Q: The target is F-box only protein 39-like from Camelus, possibly a single domain of it: MEQSSQSQHLCPHLSSPLALFQKLTFEFNNNHESLDEELHLLILSCRKLFYFKIWAFLDVKFVERILKSQEEGQCALRTLKVRIYTNRCETNEEDRTLREIYRKYRKLIDSELNYFVIAYPMM

The starting binder is a nanobody: EVQLVESGGGLVQAGGSLRLFCAASGFTLSNAIVAWLRQAPGKRREWVALIISKDLPNYADSVKDRFTISRDNAKNTVSLQMNSLKPEDTAIYFCARLLSIGNWLWGQGTQVTVSS

Computed backbone of the complex, before any changes:
């Protein structure tokens, strides 16, 4: 009993509780500072995560990165909701890119996801 | 050599407040993904709060509006301010830092007991 506690500070415990994250919701103004890679890392690190919702400044390719990871079995979301803050001048191009991403992953999205992804113009 | 150490736990009356600290040695917590989790007797461990870069937080529904996670880069700590405590908040609280995909380092925990 006591001997197993000796390794807790040097080696992560095998029954990590961190896999218990099931839903993550973020809404914030990150002031154009990039969060894409960090959020992707977090998603891949939460094994029971089935719901991810975010409203932030993000690159539209963030959505594609998540979808590719799910296609490859690296995550298993059931709900993906992303509202990407965008400039009015760029909204049409971002919408076009999001539609292209949807078409590329349509089979996965339609079979596995409650999917809501839009470019959301800021004033 | 690297470790996380929680502190600030104790006994508190329902409705009271307590502040937990997670201190890192051997590495920095600046811009790190850090989480607080808890495990009550006889229950599964559950997440409580998460802080990512730029000090952006996320909370479990059960603690939202009562708990606040924050980071102090100068002291290399992450803290959890717990207000309006309830007996159901009684648990061992752990902090954890994400090192790489799926690889978390976590501390030994600190006991919080909320009496009615």
């Amino acid at each position: 009993m006591e001997q197993s506690s000796q390794s807790q500070h040097l080696c992560p415990h095998l029954s990590s509780p961190l896999a218990l994250f099931q839903k993550l919701t973020f809404e914030f103004n990150n002031n154009h500072e990039s969060l894409d890679e960090e959020l992707h890392l977090l998603i891949l690190s939460c094994r029971k995560l089935f719901y991810f919702k975010i409203w932030a400044f993000l690159d539209v390719k963030f959505v594609e990165r998540i979808l590719k990871s799910q296609e490859e079995g690296q995550c298993a979301l059931r709900t993906l909701k992303v509202r990407i803050y965008t400039n009015r001048c760029e909204t049409n191009e971002e919408d076009r890119t999001l539609r292209e991403i949807y078409r590329k992953y349509r089979k996965l999205i339609d079979s596995e996801l409650n999917y809501f992804v839009i470019a959301y113009p800021m004033m | 050599e690297v470790q996380l150490v929680e502190s600030g736990g104790g006994l508190v009356q329902a409705g009271g407040s307590l502040r937990l600290f997670c201190a890192a040695s051997g590495f920095t917590l600046s811009n790190a993904i850090v989480a607080w989790l808890r495990q009550a007797p006889g229950k599964r461990r559950e997440w409580v709060a998460l802080i990512i870069s730029k000090d952006l937080p996320n909370y479990a529904d059960s603690v939202k509006d009562r708990f606040t996670i924050s980071r102090d880069n100068a002291k290399n700590t992450v803290s959890l301010q717990m207000n309006s405590l309830k007996p159901e908040d009684t648990a061992i609280y752990f902090c954890a830092r994400l090192l790489s995909i799926g690889n978390w380092l976590w501390g030994q925990g600190t006991q919080v007991t909320v009496s009615s």

Where do they meet?

A: The site spans the target's helical P17, L18, E38, L41, L42 and S45, loop residue F21, and strand residues T25, F26 and F28. The binder's CDR2 lies by that strand and E38, its CDR3 by L41 and S45, and its framework covers P17 and F21. Numbering is sequential along each chain, not an antibody scheme. Every structure and outcome here is computed, and nothing is measured. Each variant makes its swaps in the incumbent, the best binder so far.

Q: Is P57M+G102H expected to keep, gain or lose binding?

A: It is likely to lose a great deal. The binder's P57, in CDR2, grazes the target's F26, while G102, in CDR3, makes a backbone hydrogen bond to S45. The variant has no reliable placement, so neither swap can be singled out.

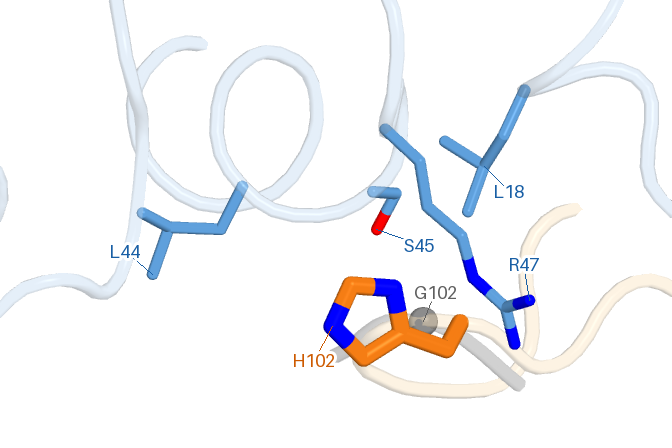
G102H near the target's L18, L44, S45 and R47, with the old side chain gray, the new one orange and target residues blue. Throughout, dashed lines are the polar contacts of just the one model drawn; a bond that most other predictions lack is treated as absent in the text.

Q: Does I101Y+L105I favour binding or disfavour it?

A: Neither, the prediction suggests. In CDR3, tyrosine 101 keeps the target's L44 but gives up L41, and residue 105 trades a brush with H9 for contact with L14. The binder moves, bringing its I52 against the target's F28 and L35. Gains and losses may cancel, and the incumbent stays.

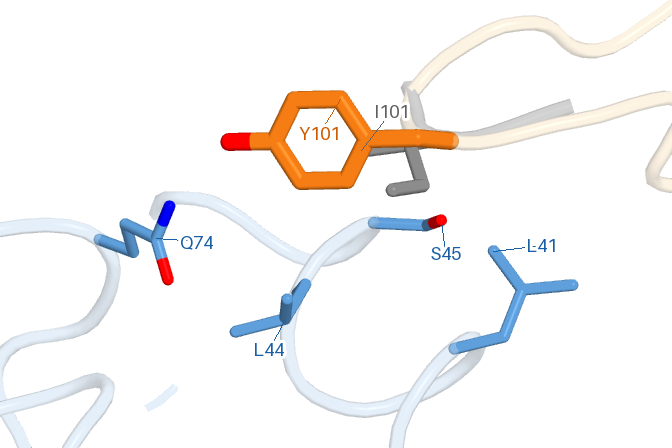
I101Y with the target's L41, L44, S45 and Q74.

Q: What does G102P do to affinity?

A: It sharply reduces predicted affinity, leaving no trustworthy complex. Proline stiffens the backbone and lacks an amide hydrogen, which could disrupt the bond to the target's S45 that this design uses.

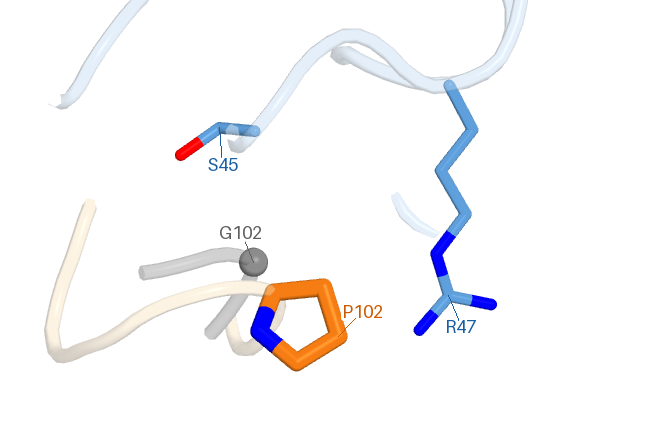
G102P beside the target's S45 and R47.

Q: Should L98A keep, gain or lose binding?

A: A large loss is expected. The binder's L98, in CDR3, rests against the target's L41 and S45, and with alanine the model cannot settle on an arrangement. Shortening the side chain probably removes needed hydrophobic bulk.

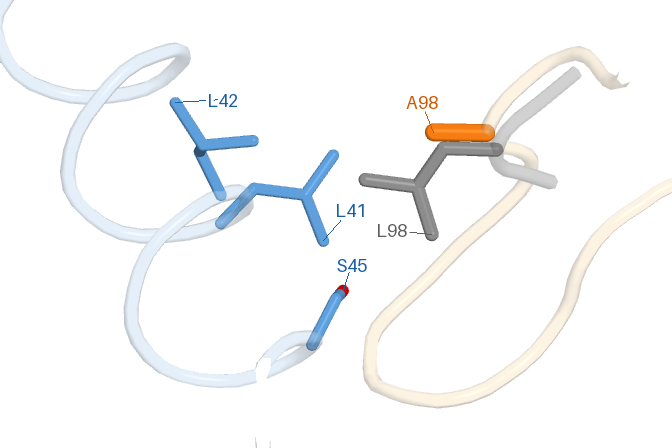
L98A with the target's L41, L42 and S45.

Q: Is I52Y+K54N favourable or unfavourable?

A: Strongly unfavourable, as modelled. In CDR2, I52 lightly touches the target's F26, L35, E38, L39 and L42, while K54 lies against E33. No dependable placement survives. Tyrosine may crowd that hollow, or the positive charge near E33 may be missed.

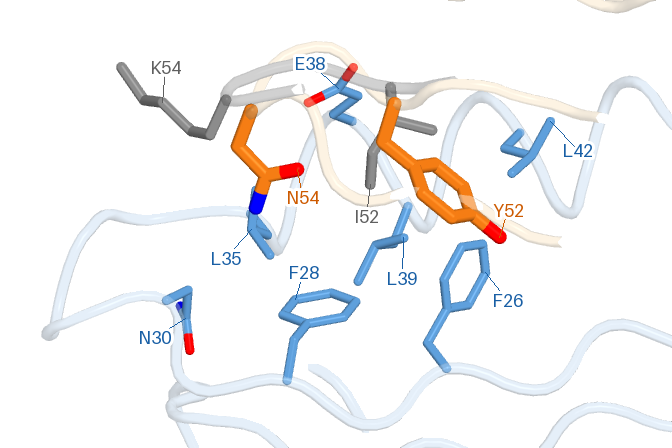
I52Y+K54N laid onto the earlier design's pose, among the target's F26, F28, L35, E38, L39 and L42.

Q: How does N58S+S100R affect affinity?

A: It raises predicted affinity, and the variant becomes the incumbent. Serine 58, in CDR2, preserves asparagine's hydrogen bond to the target's T25 backbone and its contact with F26. Arginine 100, in CDR3, only skims L41 and S45, as serine does. The binder resettles and its W104 reaches the target's F21, but the contacts do not reveal which swap helps.

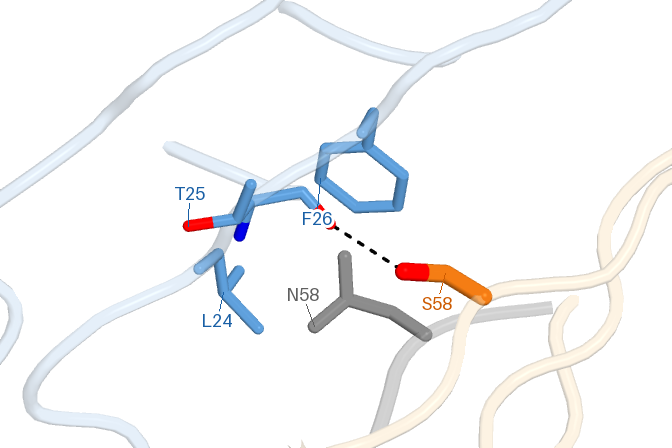
N58S beside the target's L24, T25 and F26.

Q: Will S53D keep, gain or lose binding?

A: It is likely to lose heavily. The binder's S53, in CDR2, hydrogen-bonds to the target's E38 through both backbone and side chain. Aspartate instead bonds to N31, touches L35 and sits near the like-charged E33. The binder's I52 picks up L42, but its A35 leaves F21. A negative charge appears poorly suited to this acidic patch.

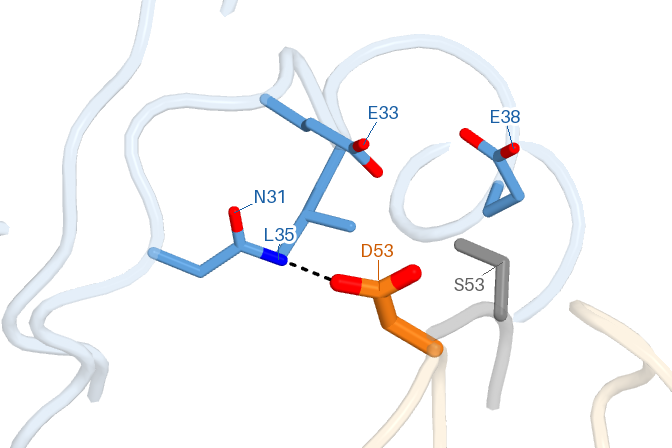
S53D with the target's N31, E33, L35 and E38.

Q: On this incumbent, does G102P favour binding or disfavour it?

A: The model strongly disfavours it. The backbone bond to the target's S45 goes, and proline merely grazes S16. As the binder moves, its I101 gains S45, but I33 in CDR1 loses E38 and L42, and A35 loses F21. The cost seems to spread well beyond CDR3.

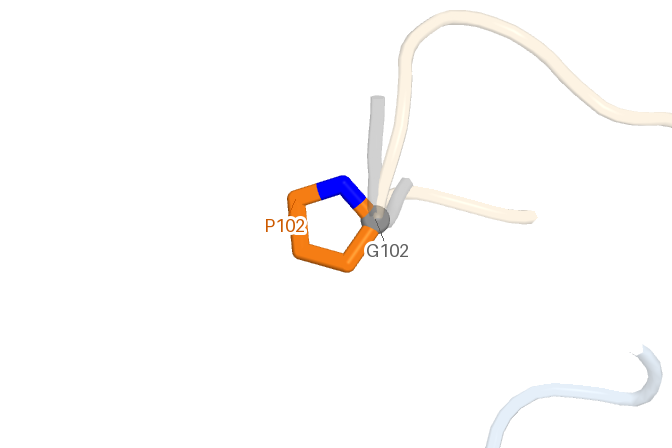
G102P with the old binder laid onto the new pose, and no target residue close enough to draw.

Q: What does D55G+L56Y do to affinity?

A: It raises computed affinity, and both CDR2 swaps carry forward. Where leucine 56 meets only the target's F28, tyrosine also reaches N30 and L35 and hydrogen-bonds to E33. The binder adjusts, and its framework R45 loses the target's L20. Residue 55 has no lasting contact either way. A ring with a hydroxyl plausibly suits this mixed surface, though glycine's flexibility or the removed negative charge could contribute.

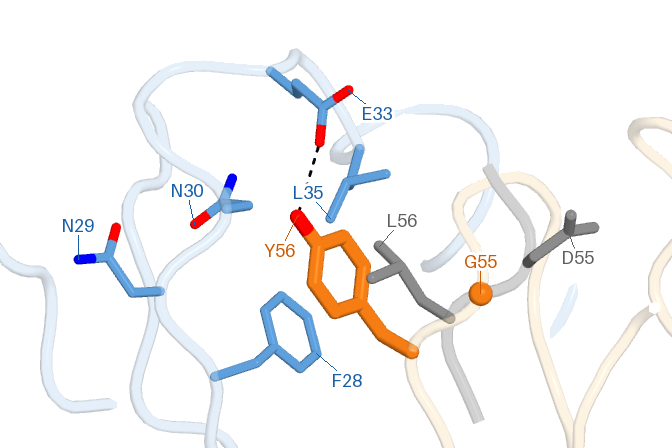
D55G+L56Y near the target's F28, N29, N30, E33 and L35.

Q: Is S58D+W104N expected to keep, gain or lose binding?

A: To lose much of it, by prediction. Aspartate 58 retains the bond to the target's T25 backbone and the F26 contact. In CDR3, W104 covers the target's L42 and S45 and bonds to the S45 backbone, whereas asparagine bonds to S16 and touches P17. The binder's L98 and I101 also leave L41, despite new framework contacts with L20. Losing the large ring is a plausible cause, but the added charge may matter too.

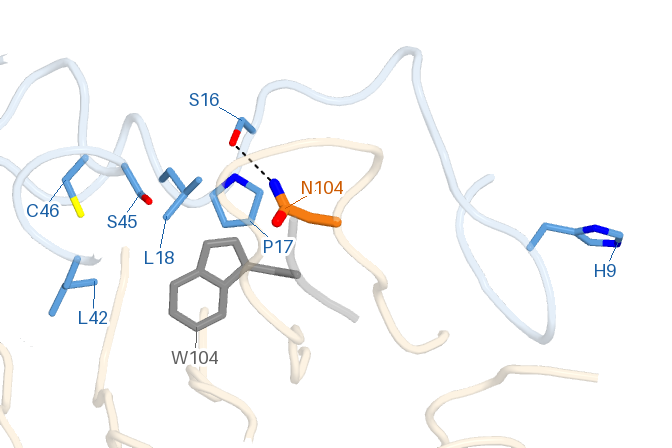
W104N with the target's S16, P17, L18, L42 and S45.

Q: Does Y56L+P57K help binding or hinder it?

A: It hinders predicted binding greatly. Leucine 56 meets the target's F26, N29 and L35 in a shifted complex, giving up F28, N30 and the E33 hydrogen bond. Lysine 57 only brushes T25, F26 and E27. This fits a useful role for tyrosine, although removing proline may also loosen CDR2.

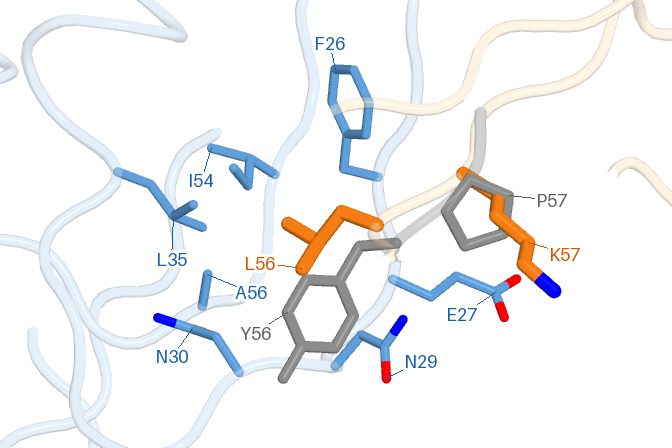
Y56L+P57K near the target's F26, E27, N29, N30 and L35.

Q: What happens to affinity with L98W+G102P?

A: Predicted affinity stays about level, so the incumbent stands. Tryptophan 98 meets the target's L18 instead of L41 and S45, and proline 102 has no stable contact. The binder's L37 and R45 gain the target's L20, and its I52 gains E38. Meanwhile its I33 loses E38, and I101 loses L41 and L44. This looks like an even trade.

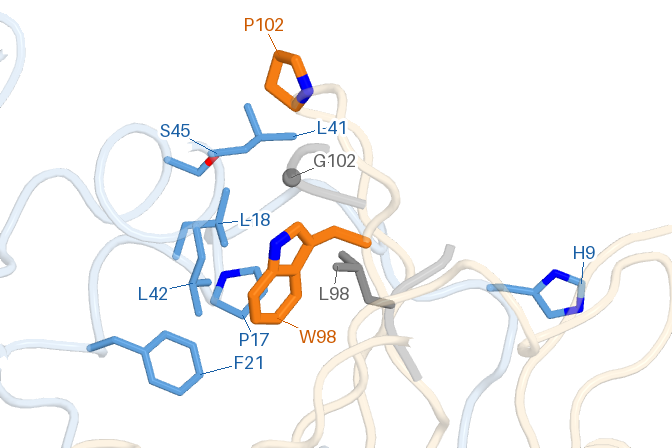
L98W+G102P with the target's P17, L18, F21, L41, L42 and S45.

Q: With G55 and Y56 in place, should G102P alone keep, gain or lose binding?

A: It is likely to gain, and it becomes the incumbent. Proline gives up the bond to the target's S45 and makes no lasting contact itself. The binder's L98 and I101 leave L41, L98 turns to P17, L18 and F21, L37 and R45 gain L20, and I52 gains E38.

The same swap fares badly without D55G+L56Y, so the altered CDR2 may hold the binder while CDR3 rearranges. The comparison also suggests that tryptophan at 98 cancels proline's benefit.

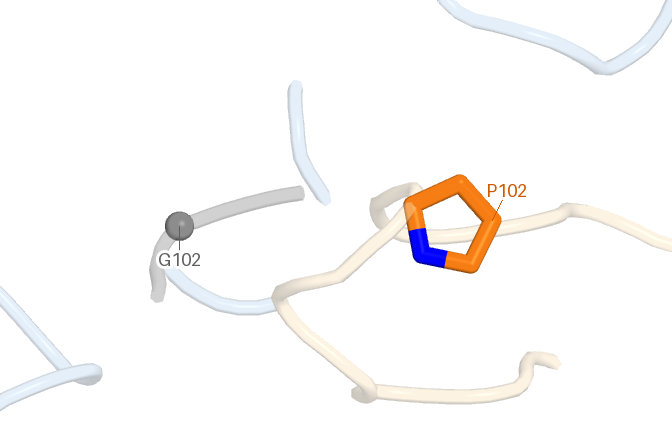
G102P with the old binder laid onto the new pose, where no target residue is near enough to be drawn.

Q: Does A96V+L98I favour binding or disfavour it?

A: The prediction disfavours it. In CDR3, valine 96 still touches the target's P17, but isoleucine 98 loses P17 while keeping L18 and F21. The binder's W104 also leaves L14 and S15, and K54 leaves E33. Branching close to the backbone may fit poorly at either position.

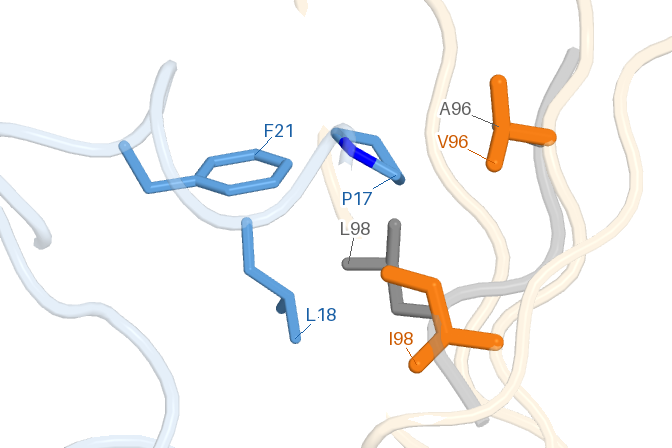
A96V+L98I against the target's P17, L18 and F21.

Q: What does Y56E do to affinity?

A: It reduces modelled affinity drastically, with no credible placement left. Glutamate removes the ring that lies against the target's F28, N30 and L35, and would probably repel E33, tyrosine's hydrogen-bond partner.

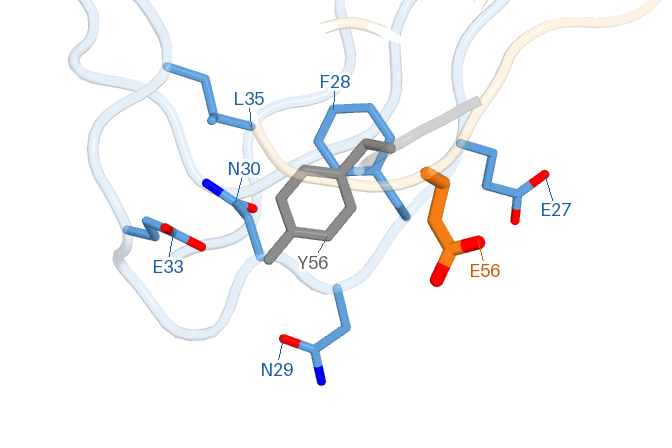
Y56E laid onto the earlier design's pose, near the target's F28, N30, E33 and L35.

Q: Is I52V expected to keep, gain or lose binding?

A: It is likely to keep it, and the incumbent is unchanged. Valine holds the target's F26 but no longer reaches E38 or L39, suggesting that those extra contacts add little.

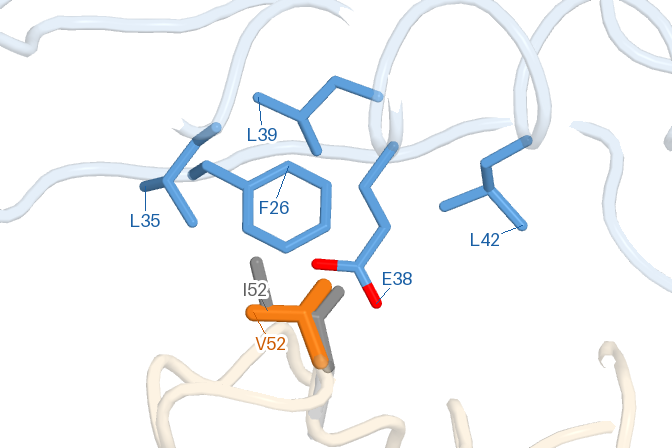
I52V with the target's F26, L35, E38, L39 and L42.

Q: Which design comes out best overall?

A: The one carrying D55G+L56Y+N58S+S100R+G102P, which is predicted to bind far better than the start, with a confidently modelled interface: EVQLVESGGGLVQAGGSLRLFCAASGFTLSNAIVAWLRQAPGKRREWVALIISKGYPSYADSVKDRFTISRDNAKNTVSLQMNSLKPEDTAIYFCARLLRIPNWLWGQGTQVTVSS

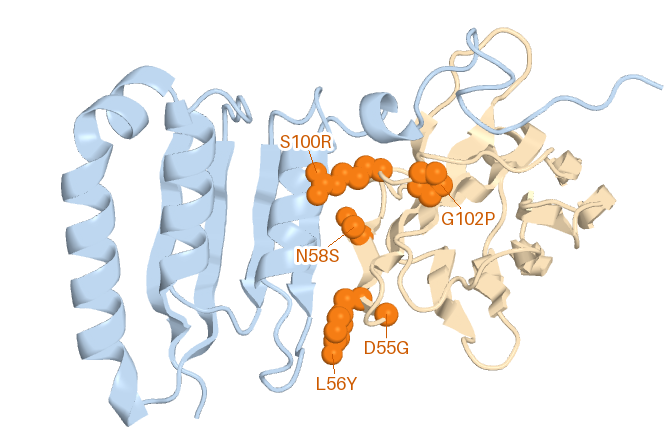
The whole final complex, with the target pale blue, the binder pale orange and side chains that differ from the start as orange spheres.

Q: What does this target want from a binder?

A: The predictions favour hydrophobic cover for the target's P17, L18, L20 and F21, supplied by the binder's L37, W47, L50, L98, W104 and W106, with I33 against E38 and L42. In CDR2, they favour a modest aliphatic residue at 52, serine at 53 bonding to E38, tyrosine at 56 spanning F28, L35 and E33, and serine at 58 bonding to the T25 backbone.

They argue against acidic residues at 53 or 56, near the target's glutamates, and against alanine or tryptophan at 98. Replacing W104 is suspect, though that evidence comes from a paired swap. Proline at 102 is favoured only once G55 and Y56 are present, so a swap needs judging in the binder that will carry it.